Engineer: The target is an archaeal PIN domain nuclease, and the site is a mostly helical surface with adjoining loops. The binder is a 92-residue minibinder.

The target sequence is: MAEYLLDASALLPLILQLGHEVFDHVSRLVALTLTPYEVGNALWKEALTGRVRRVEPVAQLLHEFLKSIKLLDVRDSWTRVVELAVEEKLTFYDAAYIYVSRVEKLILVSEDADLLKRGAIKTSELVEKLRGTQL

The starting binder is: GPSGSTRYFTVTLVFMQFLINLVEEKEKNPFEKLLDFVKENDLSKEEGLSLINAQLSYHENDPGRVIPIPGSKEEAEKEKAILLELRRKLTQ

Structure prediction before any mutation:
């Protein structure tokens, strides 16, 4: 049963902290259909600028992880997300994460300061919670 | 994109490359390089510690390096030693 919604900022830190253990918890984790495009664009930019020399291993790891979790979208609620973004002065991307976390009653996980101020938890806290809930 | 949600993803990714560069270049003053990195990426001290701790967790929980590939055992030990020193100096 899904419990946690990951934003783009959380993916790599979470995987680094758990290593392959992250795959033991994939049924509890979701992201958005937006999330692969956000991280894909970031990888592309860092490769294009030359600041990161080897993006392909990171891309492959993220592919395996994102393939293993459910992705949610805002297709049926798009106008409500726009309204939330305008009303609370958020980017549309941040509003999508906040909206989905609220309607699906998921704990948002993020390293983004704006989302942390709005009730998200950090990846280090998620790691503690995942390891504290033994099978 | 320029969304806030990719900032920390990007910094995590670039920090991994930063560590690779320190090992490859046999950097003699890694803490001064860390301070430059923190300033260039507009990081708080807390965020800098979080980056270091995530990489140390990786070295402790998954001895095979996933990123970057191929990490030799020797390179991984050097990176871990650098990370421990960076954490020590940052928390002084």
């Amino acid at each position: 049963m899904a419990e946690y919604l990951l934003d783009a900022s959380a993916l790599l830190p979470l995987i680094l902290q758990l290593g392959h253990e992250v795959f033991d918890h994939v049924s509890r984790l979701v992201a958005l259909t937006l999330t692969p495009y956000e991280v894909g664009n970031a990888l592309w930019k860092e490769a294009l600028t030359g600041r990161v020399r080897r993006v392909e291993p990171v891309a492959q790891l993220l592919h395996e992880f994102l393939k293993s979790i459910k992705l949610l979208d805002v297709r049926d609620s798009w106008t409500r997300v726009v309204e939330l973004a305008v009303e609370e002065k958020l980017t549309f991307y941040d509003a999508a994460y906040i909206y989905v976390s609220r309607v699906e009653k998921l704990i948002l996980v993020s390293e983004d300061a704006d989302l942390l101020k709005r009730g998200a938890i950090k990846t280090s806290e998620l790691v503690e919670k995942l390891r504290g809930t033994q099978l | 994109g320029p969304s806030g949600s990719t900032r920390y993803f990007t910094v995590t990714l670039v920090f991994m490359q930063f560590l690779i560069n320190l090992v490859e270049e046999k950097e003699k003053n890694p803490f001064e390089k860390l301070l430059d990195f923190v300033k260039e990426n507009d990081l708080s001290k807390e965020e800098g510690l979080s980056l270091i701790n995530a990489q140390l967790s990786y070295h402790e929980n998954d001895p095979g390096r996933v990123i970057p590939i191929p990490g030799s055992k020797e390179e991984a030990e050097k990176e871990k030693a650098i990370l421990l020193e960076l954490r020590r100096k940052l928390t002084q």

How do they meet?

Analyst: Every structure and binding effect here is computed, not measured. The binder's helix 1 lies across a nonpolar patch formed by target Leu12, Val39, Ala42 and Leu43, and reaches the target loop around Arg53. Helix 3 meets target Leu16 and Gln17, while helix 4 rests against target Pro57, Val58 and Leu61. Each design is compared with the reference, the best binder so far.

Engineer: What does T6H+T12V do in helix 1?

Analyst: It ranks lower than the start. Binder Thr6 rests against target Glu38, whereas histidine only grazes Glu38 and Ala8. Valine keeps binder Thr12's contacts with target Leu12 and Pro13. A poorer fit at position 6 may be responsible, but the substitutions are not separated.

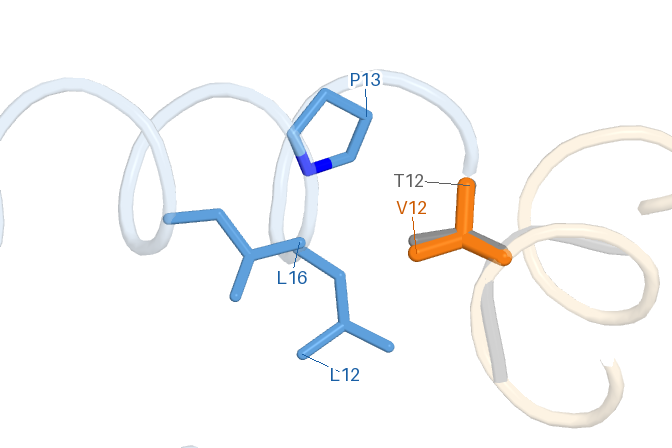
T12V beside target Leu12, Pro13 and Leu16, with the old side chain gray, the new one orange and target residues blue. Only one of the repeated predictions is pictured each time, with dashes for its possible hydrogen bonds; a bond that most other predictions lack is treated as absent in the text.

Engineer: And L13I+V14G, further along that helix?

Analyst: This pair is predicted to diminish binding greatly. Isoleucine keeps target Leu12, Leu43 and Val52 but loses Glu46 and Val58. Glycine gives up valine's contact with target Glu46, and binder Thr12 leaves target Pro13. Glycine also tends to destabilize helices, which could compound the lost packing.

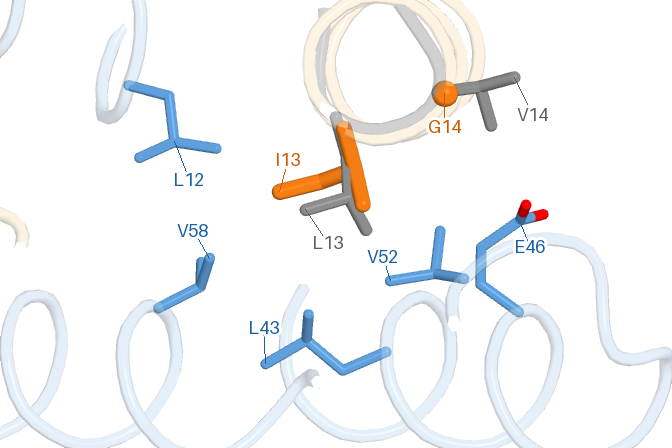
L13I+V14G with target Leu12, Leu43, Glu46, Val52 and Val58.

Engineer: How does E24D+N61H fare?

Analyst: It ranks about the same, so the start remains the reference. In helix 1, the shorter aspartate preserves the salt bridge to target Arg53. In helix 3, histidine retains asparagine's hydrogen bond to the target Gln17 backbone and adds contact with Leu18.

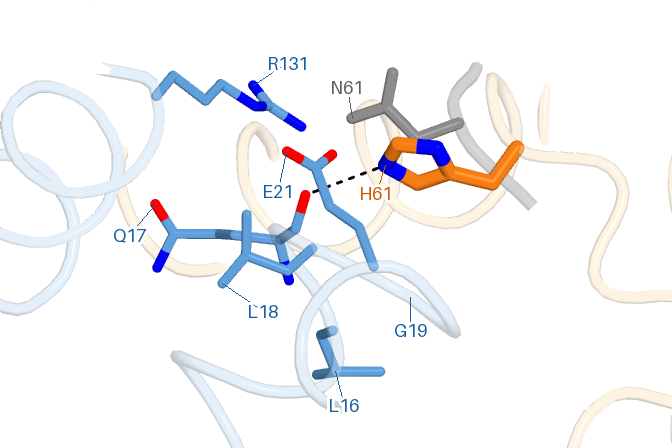
N61H near target Gln17, Leu18 and Gly19.

Engineer: What about N61K+V66L?

Analyst: Predicted binding hardly changes. Lysine loses the bond to target Gln17 and sits near the similarly charged Arg131. In helix 4, leucine extends valine's contact with target Leu61 to Gly19 and His20, while binder Ser57 and Asp62 gain hydrogen bonds. Gains and losses may cancel.

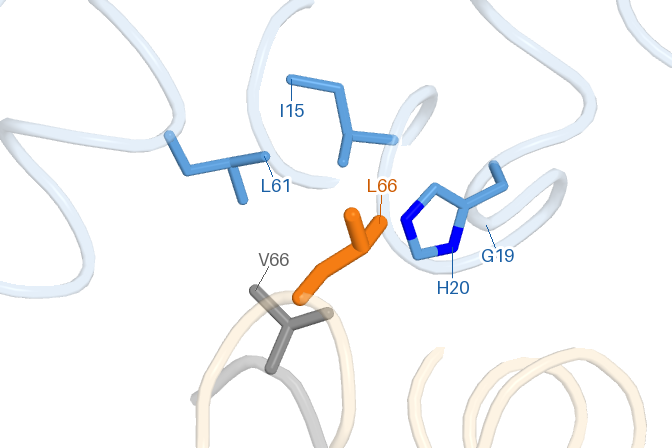
V66L beside target Gly19, His20 and Leu61.

Engineer: What happens with Y8F+P70V?

Analyst: It is predicted to boost binding and becomes the reference. In helix 1, phenylalanine touches target Pro13 and Glu111 just as tyrosine does. In helix 4, binder Pro70 has no stable contact, but Val70 hydrogen bonds through its backbone to target Arg54. Binder Gln17 and Ile20 also engage that arginine, although contacts with target Leu43 and Leu61 thin out. Removing proline's constraint may let the backbone settle against the target loop, but neither substitution can take sole credit.

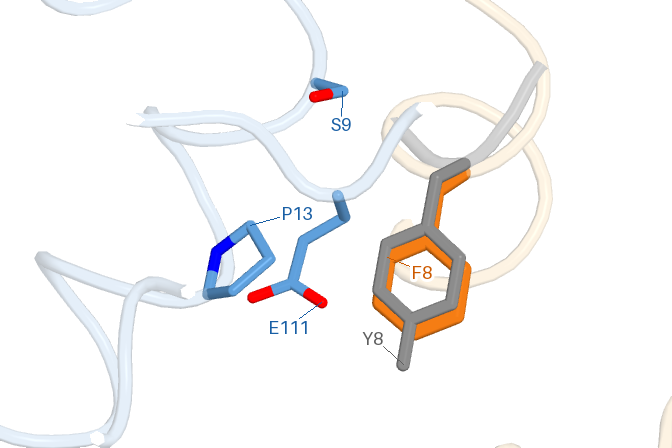
Y8F with target Ser9, Pro13 and Glu111.

Engineer: What does P2E+V70P do from there?

Analyst: That is expected to hurt. Glutamate gives the binder's opening loop a new salt bridge to target Lys45. However, proline loses the backbone bond to target Arg54, and binder Gln17 and Ile20 release that residue too. This suggests the Arg54 contacts matter, though position 2 changes as well.

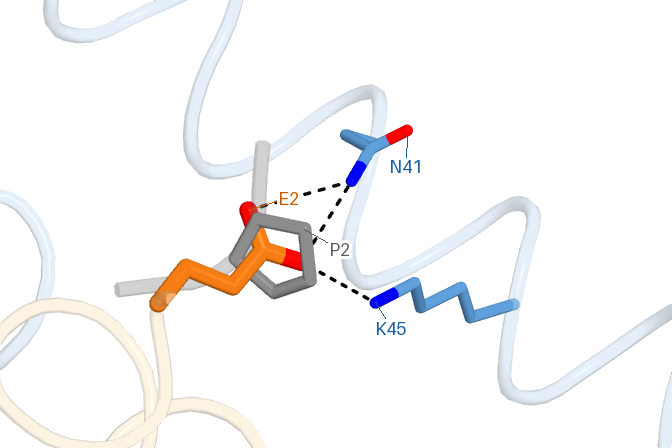
P2E near target Asn41 and Lys45.

Engineer: And F9W alone?

Analyst: It ranks far lower. Binder Phe9, in helix 1, nestles among target Leu12, Val39, Ala42 and Leu62. Tryptophan trades Leu62 for target Ser9, while binder Thr6 loses target Glu38 and binder Phe8 loses target Pro13. The double ring is probably too bulky to seat the same way.

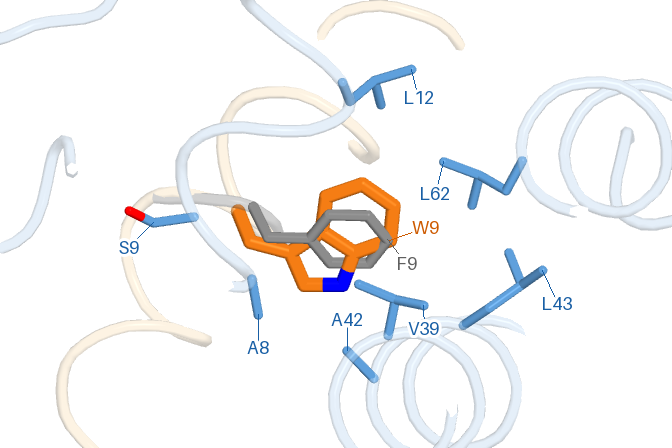
F9W among target Ser9, Leu12, Val39, Ala42 and Leu62.

Engineer: How about V14H?

Analyst: Histidine is predicted to diminish binding. It keeps valine's contacts with target Glu46 and Arg51 and hydrogen bonds to both. Yet binder Leu13 loses target Val52, and binder Gln17 loses its packing against target Arg53 and its bond to Arg54. The new bonds seem to cost the neighbours their fit.

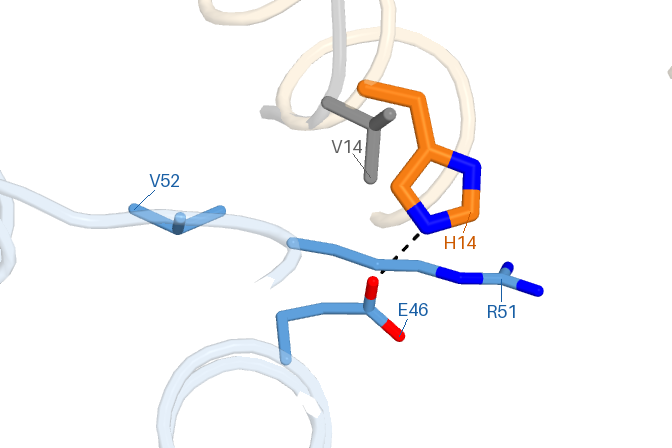
V14H beside target Glu46, Arg51 and Val52.

Engineer: What does N61K do by itself?

Analyst: The ranking is essentially unchanged. Lysine exchanges the bond to target Gln17 for contact with Leu18, a backbone bond to His20 and a salt bridge to Glu21. Repulsion from target Arg131 may offset those gains.

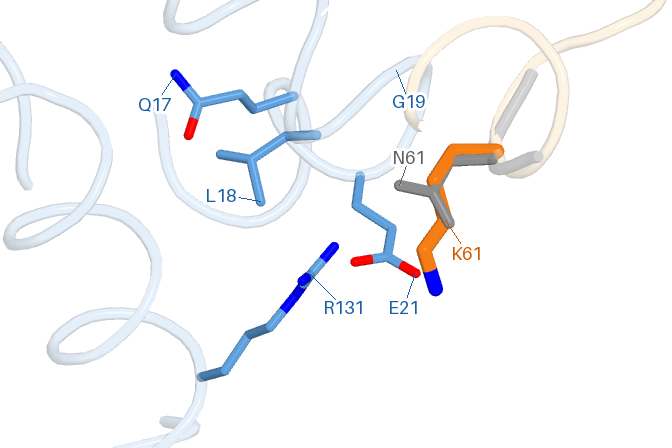
N61K with target Gln17, Leu18, Glu21 and Arg131.

Engineer: And A54M, also in helix 3?

Analyst: It is expected neither to help nor to hurt. Alanine touches target Leu16, and methionine additionally reaches Pro13 and Gln17. The contacts do not explain why the extra reach brings nothing.

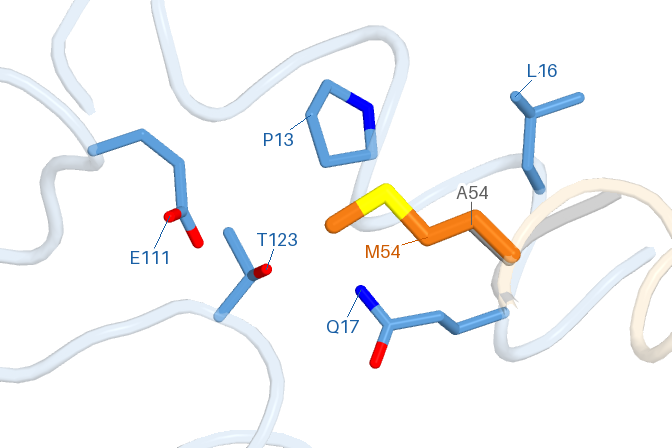
A54M near target Pro13, Leu16 and Gln17.

Engineer: What about Y58F, a turn along?

Analyst: This design ranks higher and is the new reference. Both rings lie against target Leu16 and Gly19, with the same backbone bond to Leu16. Elsewhere, binder Ile69 gains contact with target Pro57. Only a hydroxyl is removed, so this largely nonpolar spot may prefer a ring with no polar group to strip of water.

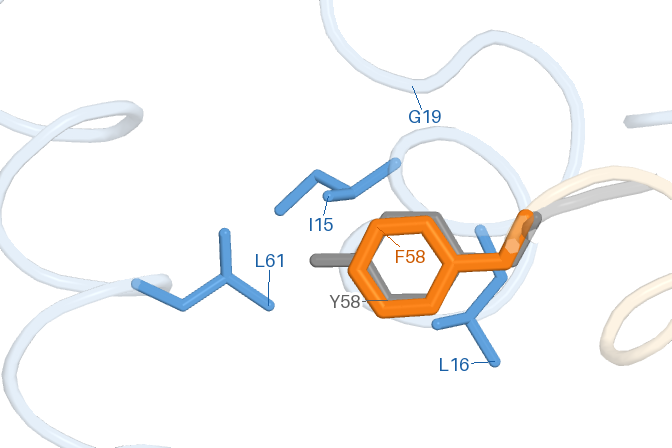
Y58F among target Ile15, Leu16, Gly19 and Leu61.

Engineer: How does P2H compare?

Analyst: It ranks level with the reference. Binder Pro2 now leans on target Glu38 and Tyr93, whereas histidine finds no lasting partner. Those contacts apparently contribute little.

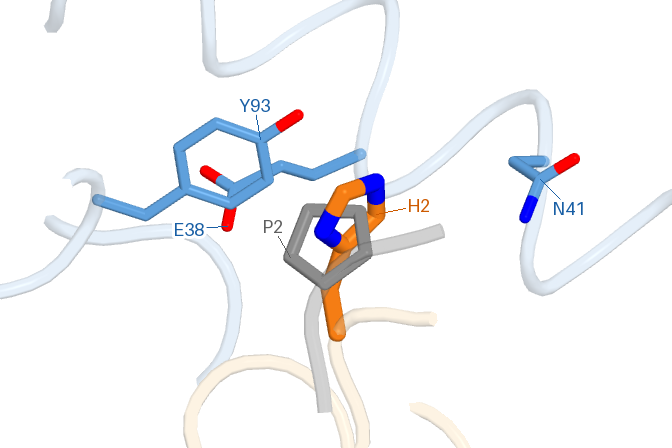
P2H with target Glu38, Asn41 and Tyr93.

Engineer: And R65A+G71Q?

Analyst: Little change in binding is predicted. Alanine removes helix 4's salt bridge to target Glu64. In the following loop, glutamine lies against target Arg54 and hydrogen bonds to it, where glycine only brushes it, but binder Val70 loses its own bond there. The exchanges may balance.

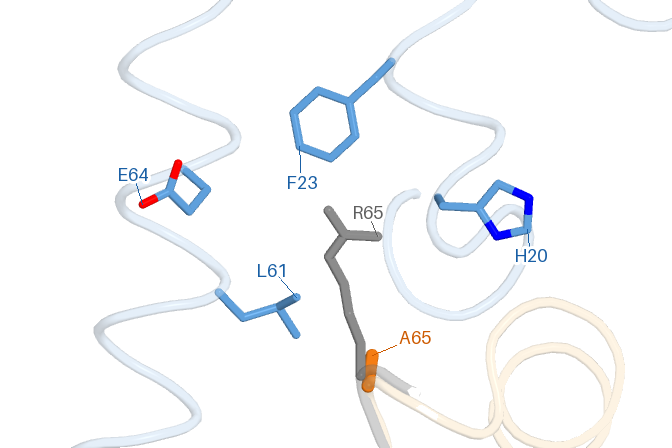
R65A near target His20, Leu61 and Glu64.

Engineer: What comes of G4D+L13I?

Analyst: It also ranks about the same. Binder Gly4 skims target Asp112, while aspartate sits near the like charge of target Asp114. Isoleucine loses target Leu12 and Val58, and binder Thr12 again leaves target Pro13. This tolerance points toward V14G as the trouble in L13I+V14G, although the reference and accompanying substitution differ.

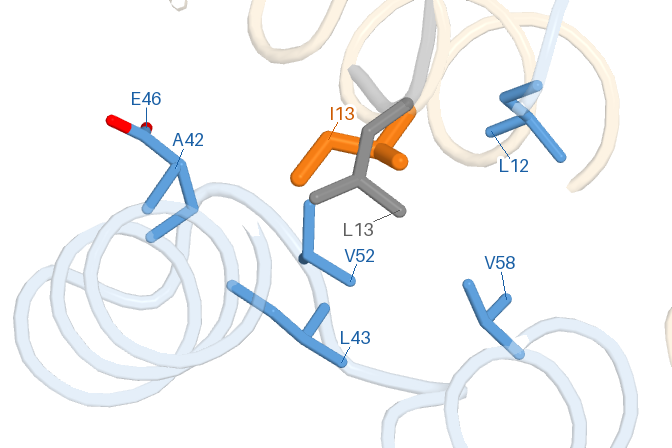
L13I among target Leu12, Leu43, Val52 and Val58.

Engineer: How about G4K+I69D?

Analyst: That is expected to hurt badly. Both new residues form salt bridges, lysine with target Asp114 and aspartate with target Arg54. But binder Ile69's backbone bond to Arg54 and its packing against target Pro57 disappear. Binder Gln17 and Ile20 also lose Arg54, and binder Phe58 loses target Gly19. Exposed charge pairs are probably poor replacements for that close fit.

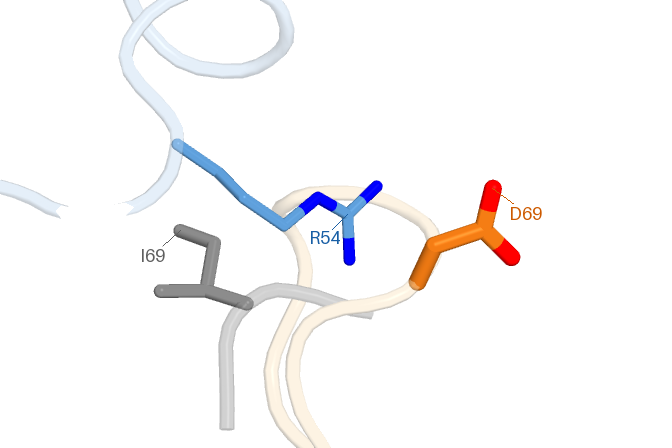
I69D beside target Arg54, with the old binder laid onto the new pose.

Engineer: What does L13Y+D62E do?

Analyst: It ranks much lower. Glutamate preserves the binder loop's contacts with target Gly19 and His20. Tyrosine keeps most of leucine's partners but loses target Leu12. Despite some new packing elsewhere, binder Met16, Phe58 and Asn61 lose contacts with target Leu16, Gly19 and His20, respectively. The larger ring may shift the helices, though its effect is not isolated.

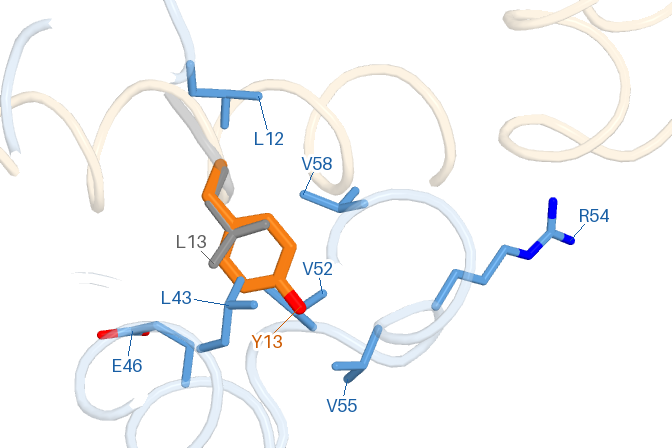
L13Y with target Leu12, Leu43, Glu46, Val52 and Val58.

Engineer: And S5Y+G71A, both in loops?

Analyst: The pair is predicted to diminish binding. Binder Ser5 makes a backbone hydrogen bond with target Ser9 and another bond to Glu38. Tyrosine loses both and instead rests on target Glu38 and Tyr93. Alanine, like glycine, only grazes target Arg54, so the lost bonds are the likelier cause.

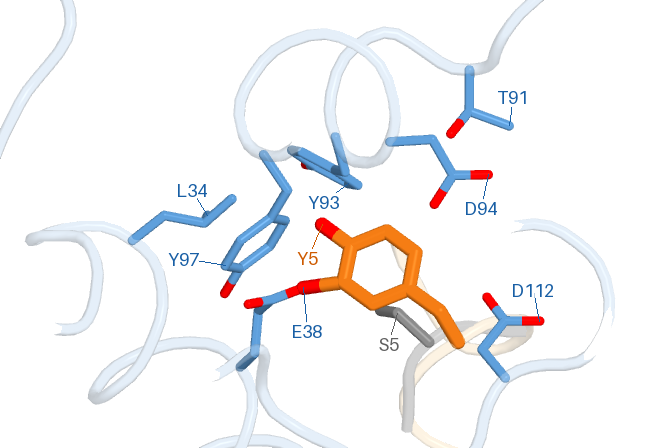
S5Y near target Glu38, Tyr93 and Asp112.

Engineer: What happens with G1L+Q17I?

Analyst: It ranks far below the reference. Leucine loses only the first residue's faint contacts with target Asn41 and Lys45. Binder Gln17 lies against target Val52 and Arg53 and hydrogen bonds to the backbone of Arg53 and Arg54. Isoleucine's side chain cannot make those bonds and touches only target Arg51. Binder Asn21 also loses its bond to target Arg53, so a weakened hold on this loop is a plausible cause.

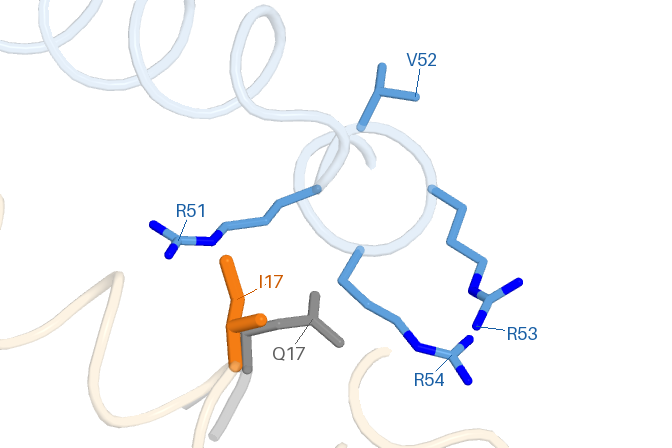
Q17I beside target Arg51, Val52, Arg53 and Arg54.

Engineer: How does F9Y fare?

Analyst: Binding is expected to stay about the same, so phenylalanine remains. Tyrosine keeps the same nonpolar partners and hydrogen bonds to the target Val39 backbone. That bond may just repay the cost of burying a hydroxyl.

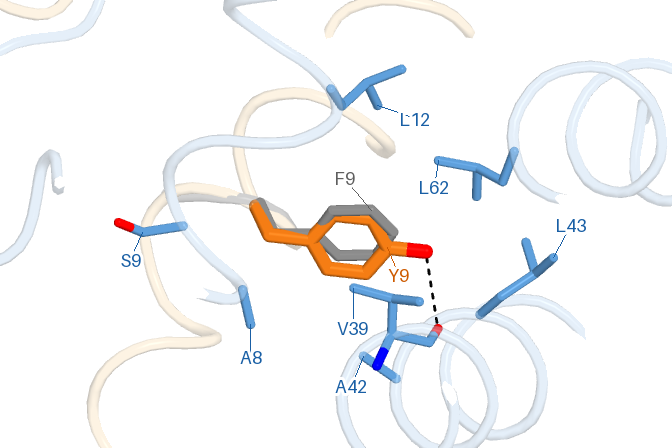
F9Y among target Leu12, Val39, Ala42 and Leu62.

Engineer: Which design is best overall?

Analyst: The one carrying Y8F+Y58F+P70V. It ranks far higher than the start, and its interface is predicted with confidence.

Its sequence is: GPSGSTRFFTVTLVFMQFLINLVEEKEKNPFEKLLDFVKENDLSKEEGLSLINAQLSFHENDPGRVIPIVGSKEEAEKEKAILLELRRKLTQ

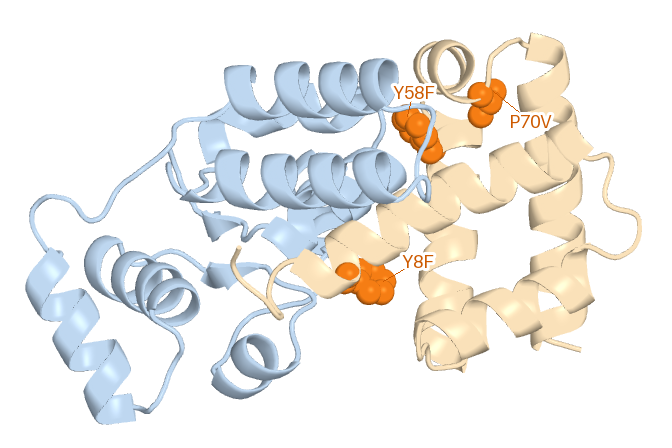
The whole final complex, with the target pale blue, the binder pale orange and side chains that differ from the start as orange spheres.

Engineer: What does this target want from a binder?

Analyst: The predictions favor a closely fitted nonpolar face on helix 1. Binder position 9 suits a single aromatic ring, phenylalanine or tyrosine. Position 13 suits leucine, with isoleucine tolerated in one pairing, and position 14 does best with valine among the residues tried. In helix 3, phenylalanine is preferred to tyrosine at position 58, against target Leu16 and Gly19.

They also favor a hold on target Arg53 and Arg54, through binder Gln17's polar side chain and the backbones of binder Ile69 and Val70. A small hydrogen-bonding serine seems to suit position 5. These preferences are less certain because they come from paired substitutions, and binder Phe8's separate contribution is unknown. Binder positions 54 and 61 accept the alternatives tried.

The predictions argue against tryptophan at 9 and histidine at 14 and, more tentatively, tyrosine at 5 or 13, glycine at 14, isoleucine at 17, aspartate at 69 and proline at 70. An added salt bridge or hydrogen bond is not expected to help when it comes at the cost of the fit around target Arg54.